# Swapping side chains on a minibinder for ribosomal protein bS20

A lone tryptophan, set among methionines on an arginine-rich helix, marks this site on small ribosomal subunit protein bS20 from Thermomicrobium roseum.

Target sequence: MPNTKSAARALRRSERRRLRNRMWRSMARTFIKKARKLMEAGDLEAAARVIGDAISTLDRAAAKGAIHKNNAARRKSRLMKRFNALVKARLQQGQEQST

Starting 88-residue minibinder: SDELYELLKEEAKELIKYKRKKGMPYYEDDRDFLKDALYRVIAGDDSDGEEDKEEKFSKEEREKLEKGFEKFIDEVIEEVNEEEAANQ

Here is the predicted structure of the unmutated complex.
């Protein structure tokens, strides 16, 4: 049977890490979700700002070990790909309207 | 336990300090942000947040949980405000 005080300390450290990781993943999730909603609403100026915050949060979460670096890179890439496609579409609509 | 409560508070404070430092006021005030973060911790939601999942709890259940967070959230925000003022 493990030492009760030692086991309790190890459990508390494990729970702290779990809570920290969930909090940081939640923050990243919140900004990614908000960026998607702004892009869906067509507010690309606000979306650009939220995307910057989402990228910063993903980088910080990866640095803390809350998410894997490859996960962070994948989520940043997908977010930027979607945003860039919407910007390109907006510019093409403006060019078509001007002709 | 009281120890877990205090550990959670310290992590929440770090998160709020980070949010404020990055200047992220467009998207949620600190209270709404903490409500969602705590809800996700309680619900055990480890998703990437890129999908629209059905909620684990009903609207009424979530509102009750979030009301239970209010004192904790007040403490987190008050302590962050005090610590930031002391560092001026």
């Amino acid at each position: 049977m493990p030492n009760t005080k030692s086991a309790a300390r190890a459990l508390r450290r494990s729970e702290r890490r779990r809570l920290r990781n969930r909090m940081w993943r939640s923050m990243a999730r919140t900004f990614i979700k908000k960026a998607r909603k702004l892009m869906e609403a067509g507010d690309l100026e606000a979306a650009a700002r939220v995307i910057g915050d989402a990228i910063s949060t993903l980088d910080r979460a990866a640095a803390k070990g809350a998410i894997h670096k490859n996960n962070a890179a994948r989520r940043k890439s997908r977010l930027m790909k979607r945003f860039n496609a919407l910007v390109k579409a907006r510019l093409q609509q403006g060019q078509e309207q001007s002709t | 336990s009281d120890e877990l409560y205090e550990l959670l508070k310290e992590e929440a404070k770090e998160l709020i300090k980070y949010k404020r430092k990055k200047g992220m006021p467009y998207y949620e005030d600190d209270r709404d942000f903490l409500k969602d973060a705590l809800y996700r911790v309680i619900a055990g939601d480890d998703s990437d947040g890129e999908e629209d999942k059905e909620e684990k709890f009903s609207k009424e259940e979530r509102e009750k949980l979030e009301k239970g967070f209010e004192k904790f959230i007040d403490e987190v925000i008050e302590e962050v405000n005090e610590e930031e003022a002391a560092n001026q």

Every structure and binding change here was computed, not measured. Each candidate was built on the incumbent, the best design so far. Residues belong to the binder unless marked as the target's.

## Candidate 1: G49D

The predicted effect of G49D on binding was neutral. This loop position traded a backbone hydrogen bond with target R36 for one with target R75, and the added carboxylate found no salt bridge. The starting design remained the incumbent.

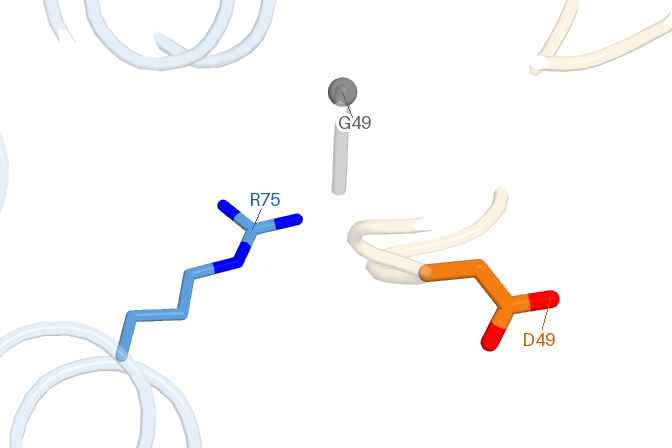
G49D near target R75, with the old binder overlaid on the new pose (old side chain gray, new one orange, target residues blue). Only one of the repeated predictions is pictured each time, with dashes for its possible hydrogen bonds; only those that persist from model to model count as bonds in the text.

## Candidate 2: A12I and D48P

Per the model, A12I with D48P probably lowered affinity. A12 had grazed target M23, while loop residue D48 had formed salt bridges with target R74 and R75. The candidate could not be placed reliably and was dropped. Either crowding in helix 1 or the lost acid could have been responsible.

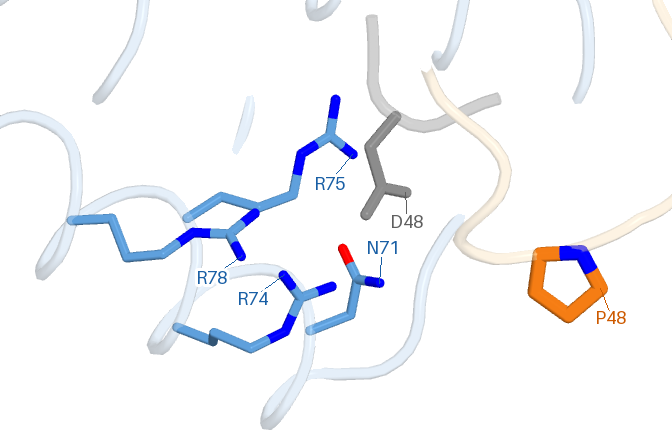
D48P overlaid on the earlier pose, with target R74, R75 and R78.

## Candidate 3: A37F

Introducing A37F left predicted affinity about unchanged, so alanine stayed. From helix 2, the ring kept contact with target M23 and also reached target M27. Y18 and D48 lost hydrogen bonds, perhaps cancelling the extra packing.

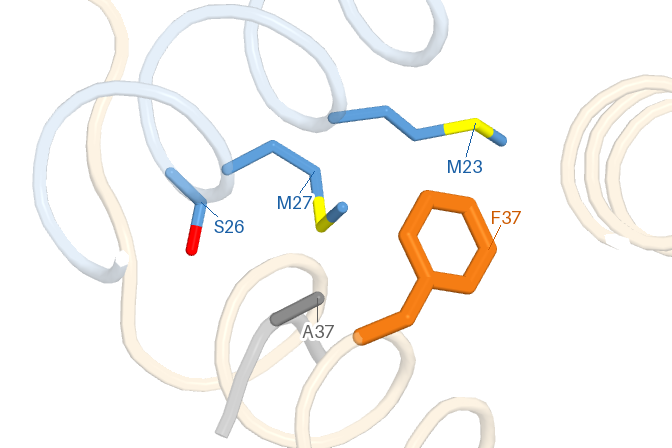
A37F with target M23, S26 and M27.

## Candidate 4: Y26D and S47D

With Y26D and S47D, computed affinity was lower than the incumbent's, and neither was kept. Both positions lay in loops, where Y26 had rested against target R49 and S47 had brushed target R29. No dependable pose emerged to explain the loss, but simply adding acids did not help against this basic target.

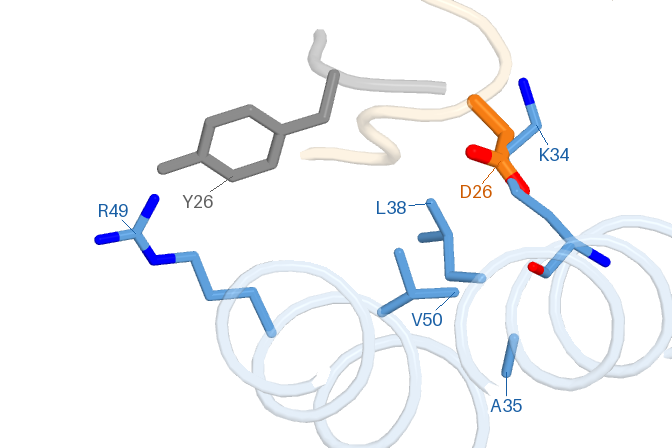
Y26D overlaid on the earlier pose, with target K34, R49 and V50.

## Candidate 5: L7T

For L7T, the predicted verdict was neutral, and leucine stayed. In helix 1, threonine preserved the contact with target R16 and added one with target L19. E11 lost its salt bridge to target R16, so gains and losses may have balanced.

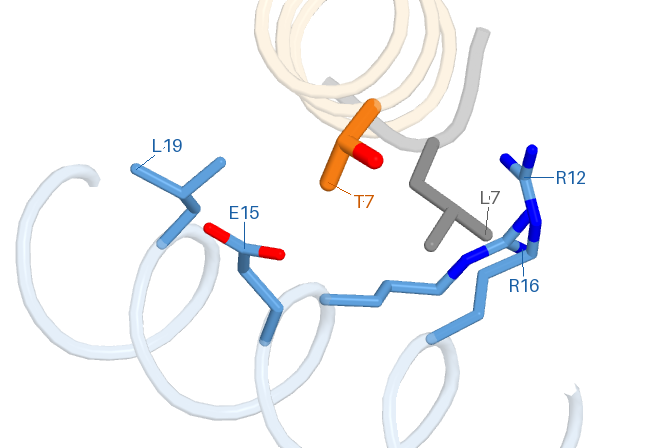
L7T with target R12, E15, R16 and L19.

## Candidate 6: K19M and R40S

Against the incumbent, K19M with R40S was predicted to make a better binder, and both were carried forward. In helix 1, methionine lay against target M27 as lysine had, but without a charge. In helix 2, R40 had pressed against target S26 and R29, near the positive charges of target R29 and K33, whereas serine only skimmed the surface. Less repulsion and a better hydrophobic match were both plausible, but neither swap was tested alone.

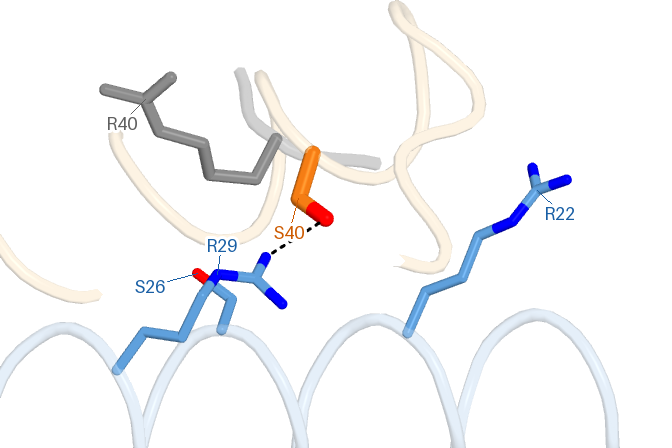
R40S with target R22, S26 and R29.

## Candidate 7: F33D

The modelled effect of F33D was favorable, and it joined the incumbent. This helix 2 phenylalanine had covered target M27, T30, F31 and K34. Aspartate still touched target T30 and K34 and formed a salt bridge with the lysine, suggesting that charge pairing was worth more here than the ring.

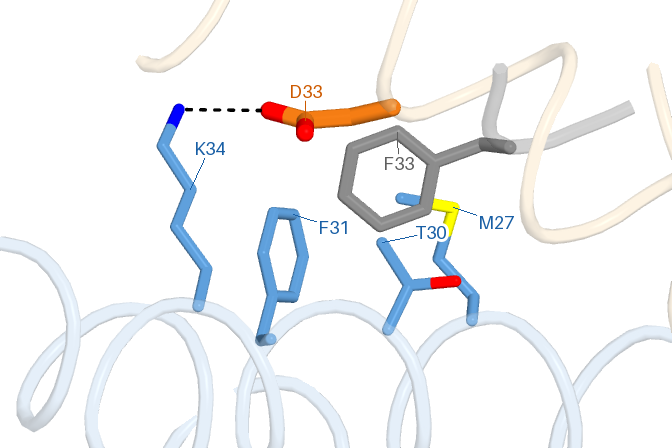
F33D with target M27, T30, F31 and K34.

## Candidate 8: Y27W

According to the model, Y27W probably reduced affinity, so tyrosine stayed. From its loop, it had contacted target F31 and hydrogen-bonded to target D53. Tryptophan, bulkier and lacking the hydroxyl, settled on target M27 instead, apparently a poor exchange.

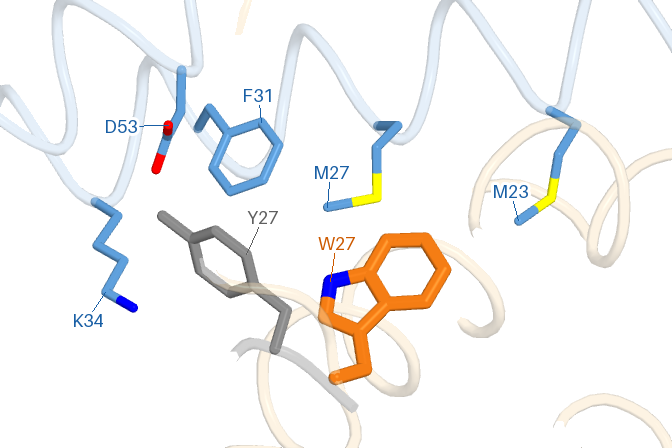
Y27W with target M27, F31 and D53.

## Candidate 9: L4H and V41P

Introducing L4H and V41P sharply decreased predicted affinity, and both were discarded. L4 in helix 1 had leaned on target L19. V41 in helix 2 had contacted target R22 and M23, with a backbone hydrogen bond to the arginine. No reliable pose remained. Histidine is more polar than leucine and proline disrupts helices, so either could have contributed.

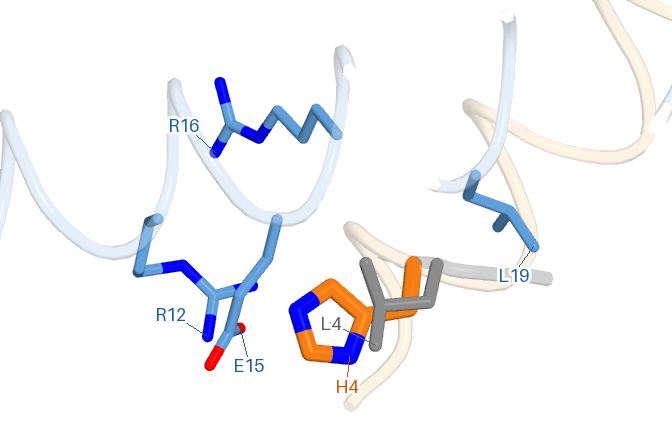
L4H overlaid on the earlier pose, with target R12, E15, R16 and L19.

## Candidate 10: D36S

The D36S candidate's computed affinity fell below the incumbent's, so aspartate stayed. On helix 2, it had hydrogen-bonded to target T30 and paired with target K33. Serine still touched the threonine but made neither polar interaction, which likely explained the decline.

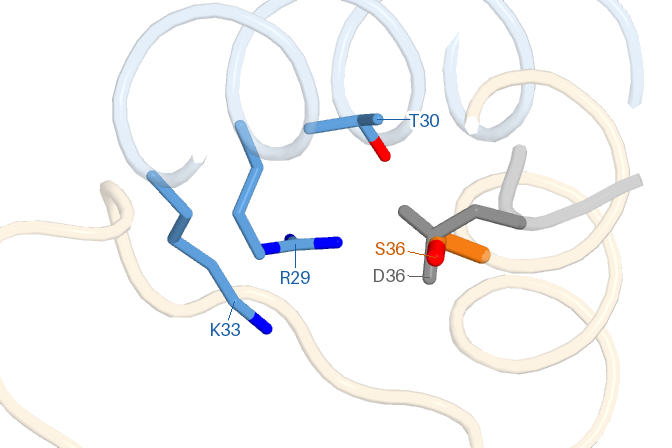
D36S with target R29, T30 and K33.

## Candidate 11: Y18W

For Y18W, the predicted verdict was favorable, and the swap was kept. In helix 1, tyrosine had lain against target W24, S56 and R60. Tryptophan gave up a hydrogen bond to the backbone of target S56 but retained that packing and added target T57. The broader ring seemingly covered this patch better.

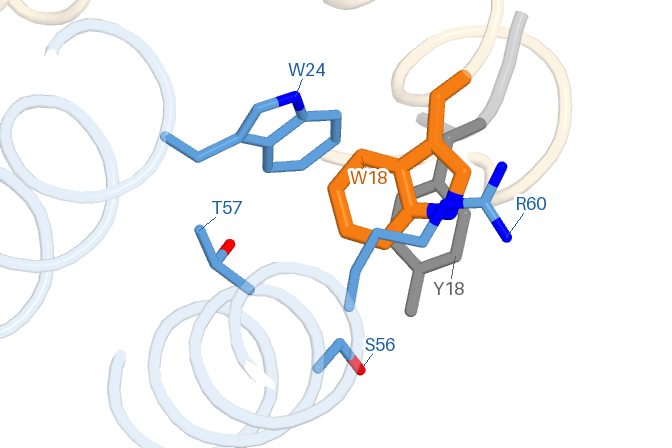
Y18W with target W24, S56, T57 and R60.

## Candidate 12: L15G

L15G was predicted to leave a far poorer binder than the incumbent and was dropped. Leucine had nestled among target M23, W24 and M27, whereas glycine scarcely reached the tryptophan. The swap probably hollowed out the hydrophobic center and may also have loosened helix 1.

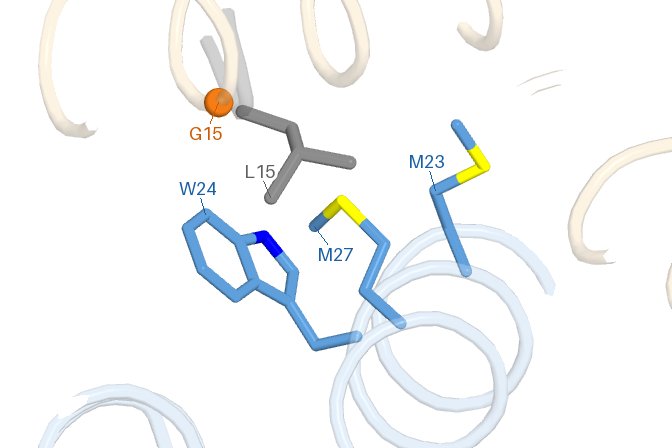
L15G with target M23, W24 and M27.

## Candidate 13: E11Q and V41A

The computed effect of E11Q with V41A was unfavorable, and the incumbent stood. In helix 1, glutamine touched target L19 and R20 but lost glutamate's salt bridge to target R16. Alanine kept the backbone hydrogen bond to target R22 but lost valine's packing against target R22 and M23. Either loss could have mattered.

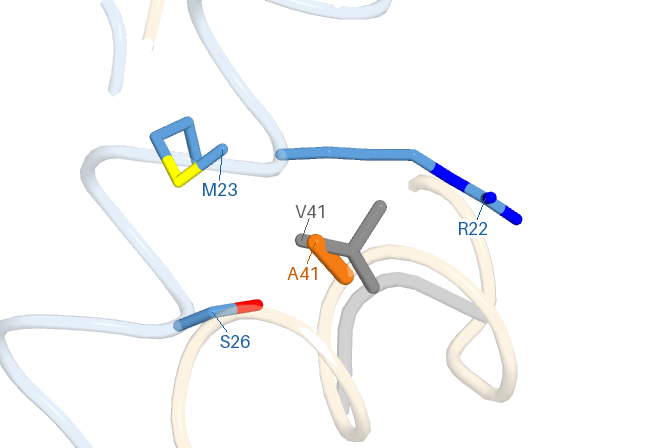
V41A with target R22, M23 and S26.

## Candidate 14: D30H

Per the model, D30H probably lowered affinity, so it was left behind. Neither side chain at this loop position touched the target consistently. Packing was lost between L8 and target M23 and between D33 and target K34, but no direct contact explained the result.

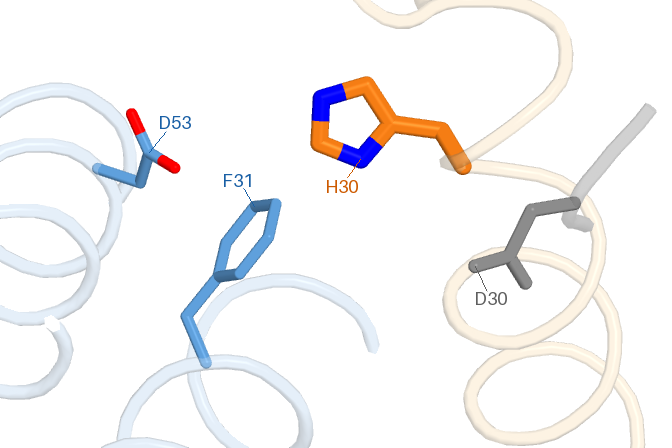
D30H with target F31 and D53, the old binder overlaid on the new pose.

## Candidate 15: A12D

Introducing A12D greatly decreased predicted affinity, and alanine stayed. It had only just reached target M23, and the candidate gave no trustworthy pose. This spot may need a small nonpolar residue, which would also fit the earlier pair containing A12I.

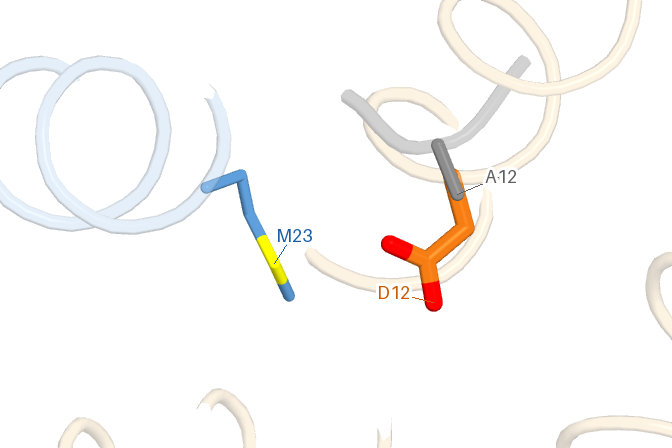
A12D beside target M23.

## Candidate 16: L15G and D33F

With L15G and D33F, modelled affinity was far below the incumbent's, and neither was adopted. Glycine again surrendered leucine's packing, while the restored phenylalanine contacted target M27 and forfeited the salt bridge to target K34. L15G alone had already caused a large predicted loss, so the share due to D33F was unclear.

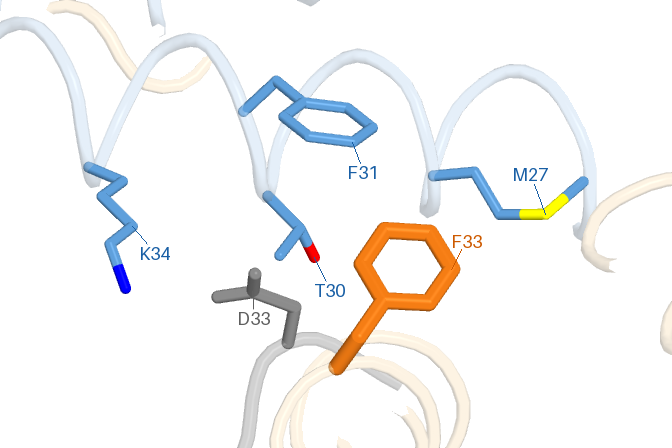
D33F with target M27, T30, F31 and K34.

## Candidate 17: E50V

For E50V, the predicted verdict was strongly unfavorable, and glutamate stayed. This loop residue had paired with target R82, whereas valine merely brushed target R29. D36 also lost its hold on target T30, hinting that the acid helped position more than its own loop.

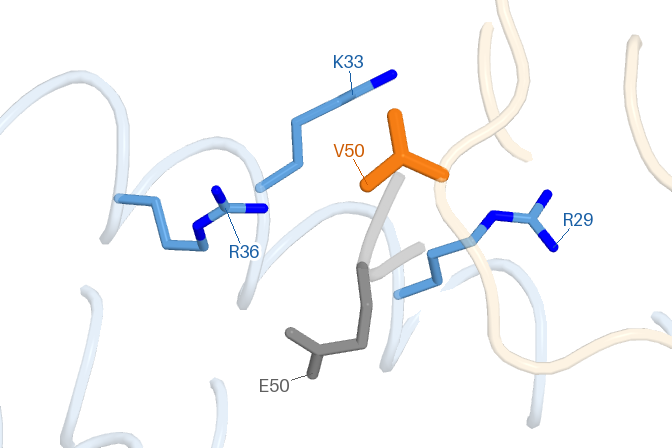
E50V with target R29, K33 and R36, the old binder overlaid on the new pose.

## The final design

The best design was candidate 11, carrying Y18W, K19M, F33D and R40S. It was predicted to bind far better than the start, with a confidently modelled interface.

Final sequence: SDELYELLKEEAKELIKWMRKKGMPYYEDDRDDLKDALYSVIAGDDSDGEEDKEEKFSKEEREKLEKGFEKFIDEVIEEVNEEEAANQ

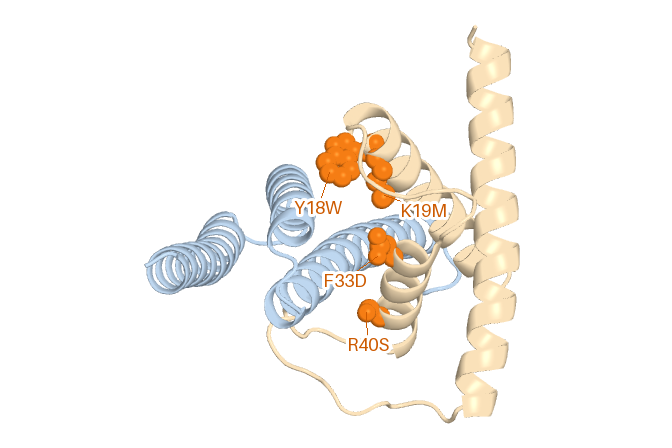
The final complex, with the target pale blue, the binder pale orange and side chains that differ from the start as orange spheres.

## What this target wants from a binder

The predictions favored a hydrophobic center over target M23, W24 and M27, with leucine at binder position 15 and tryptophan at 18. L8, M19 and V41 added packing nearby, though their individual contributions were not isolated.

Around that center, the predictions favored well-placed acids: D33 for target K34, D36 for target T30 and K33, and E50 for target R82. E11 and D48 also formed salt bridges, but were only swapped alongside other residues. A small neutral residue at position 40, introduced together with M19, looked preferable to an arginine facing positive charges.

The modelled outcomes argued against removing the side chain at 15, putting an acid at 12, enlarging Y27 to tryptophan, replacing D30 with histidine, or neutralizing D36 or E50. Extra bulk at 37 and an extra acid at 49 brought no predicted gain.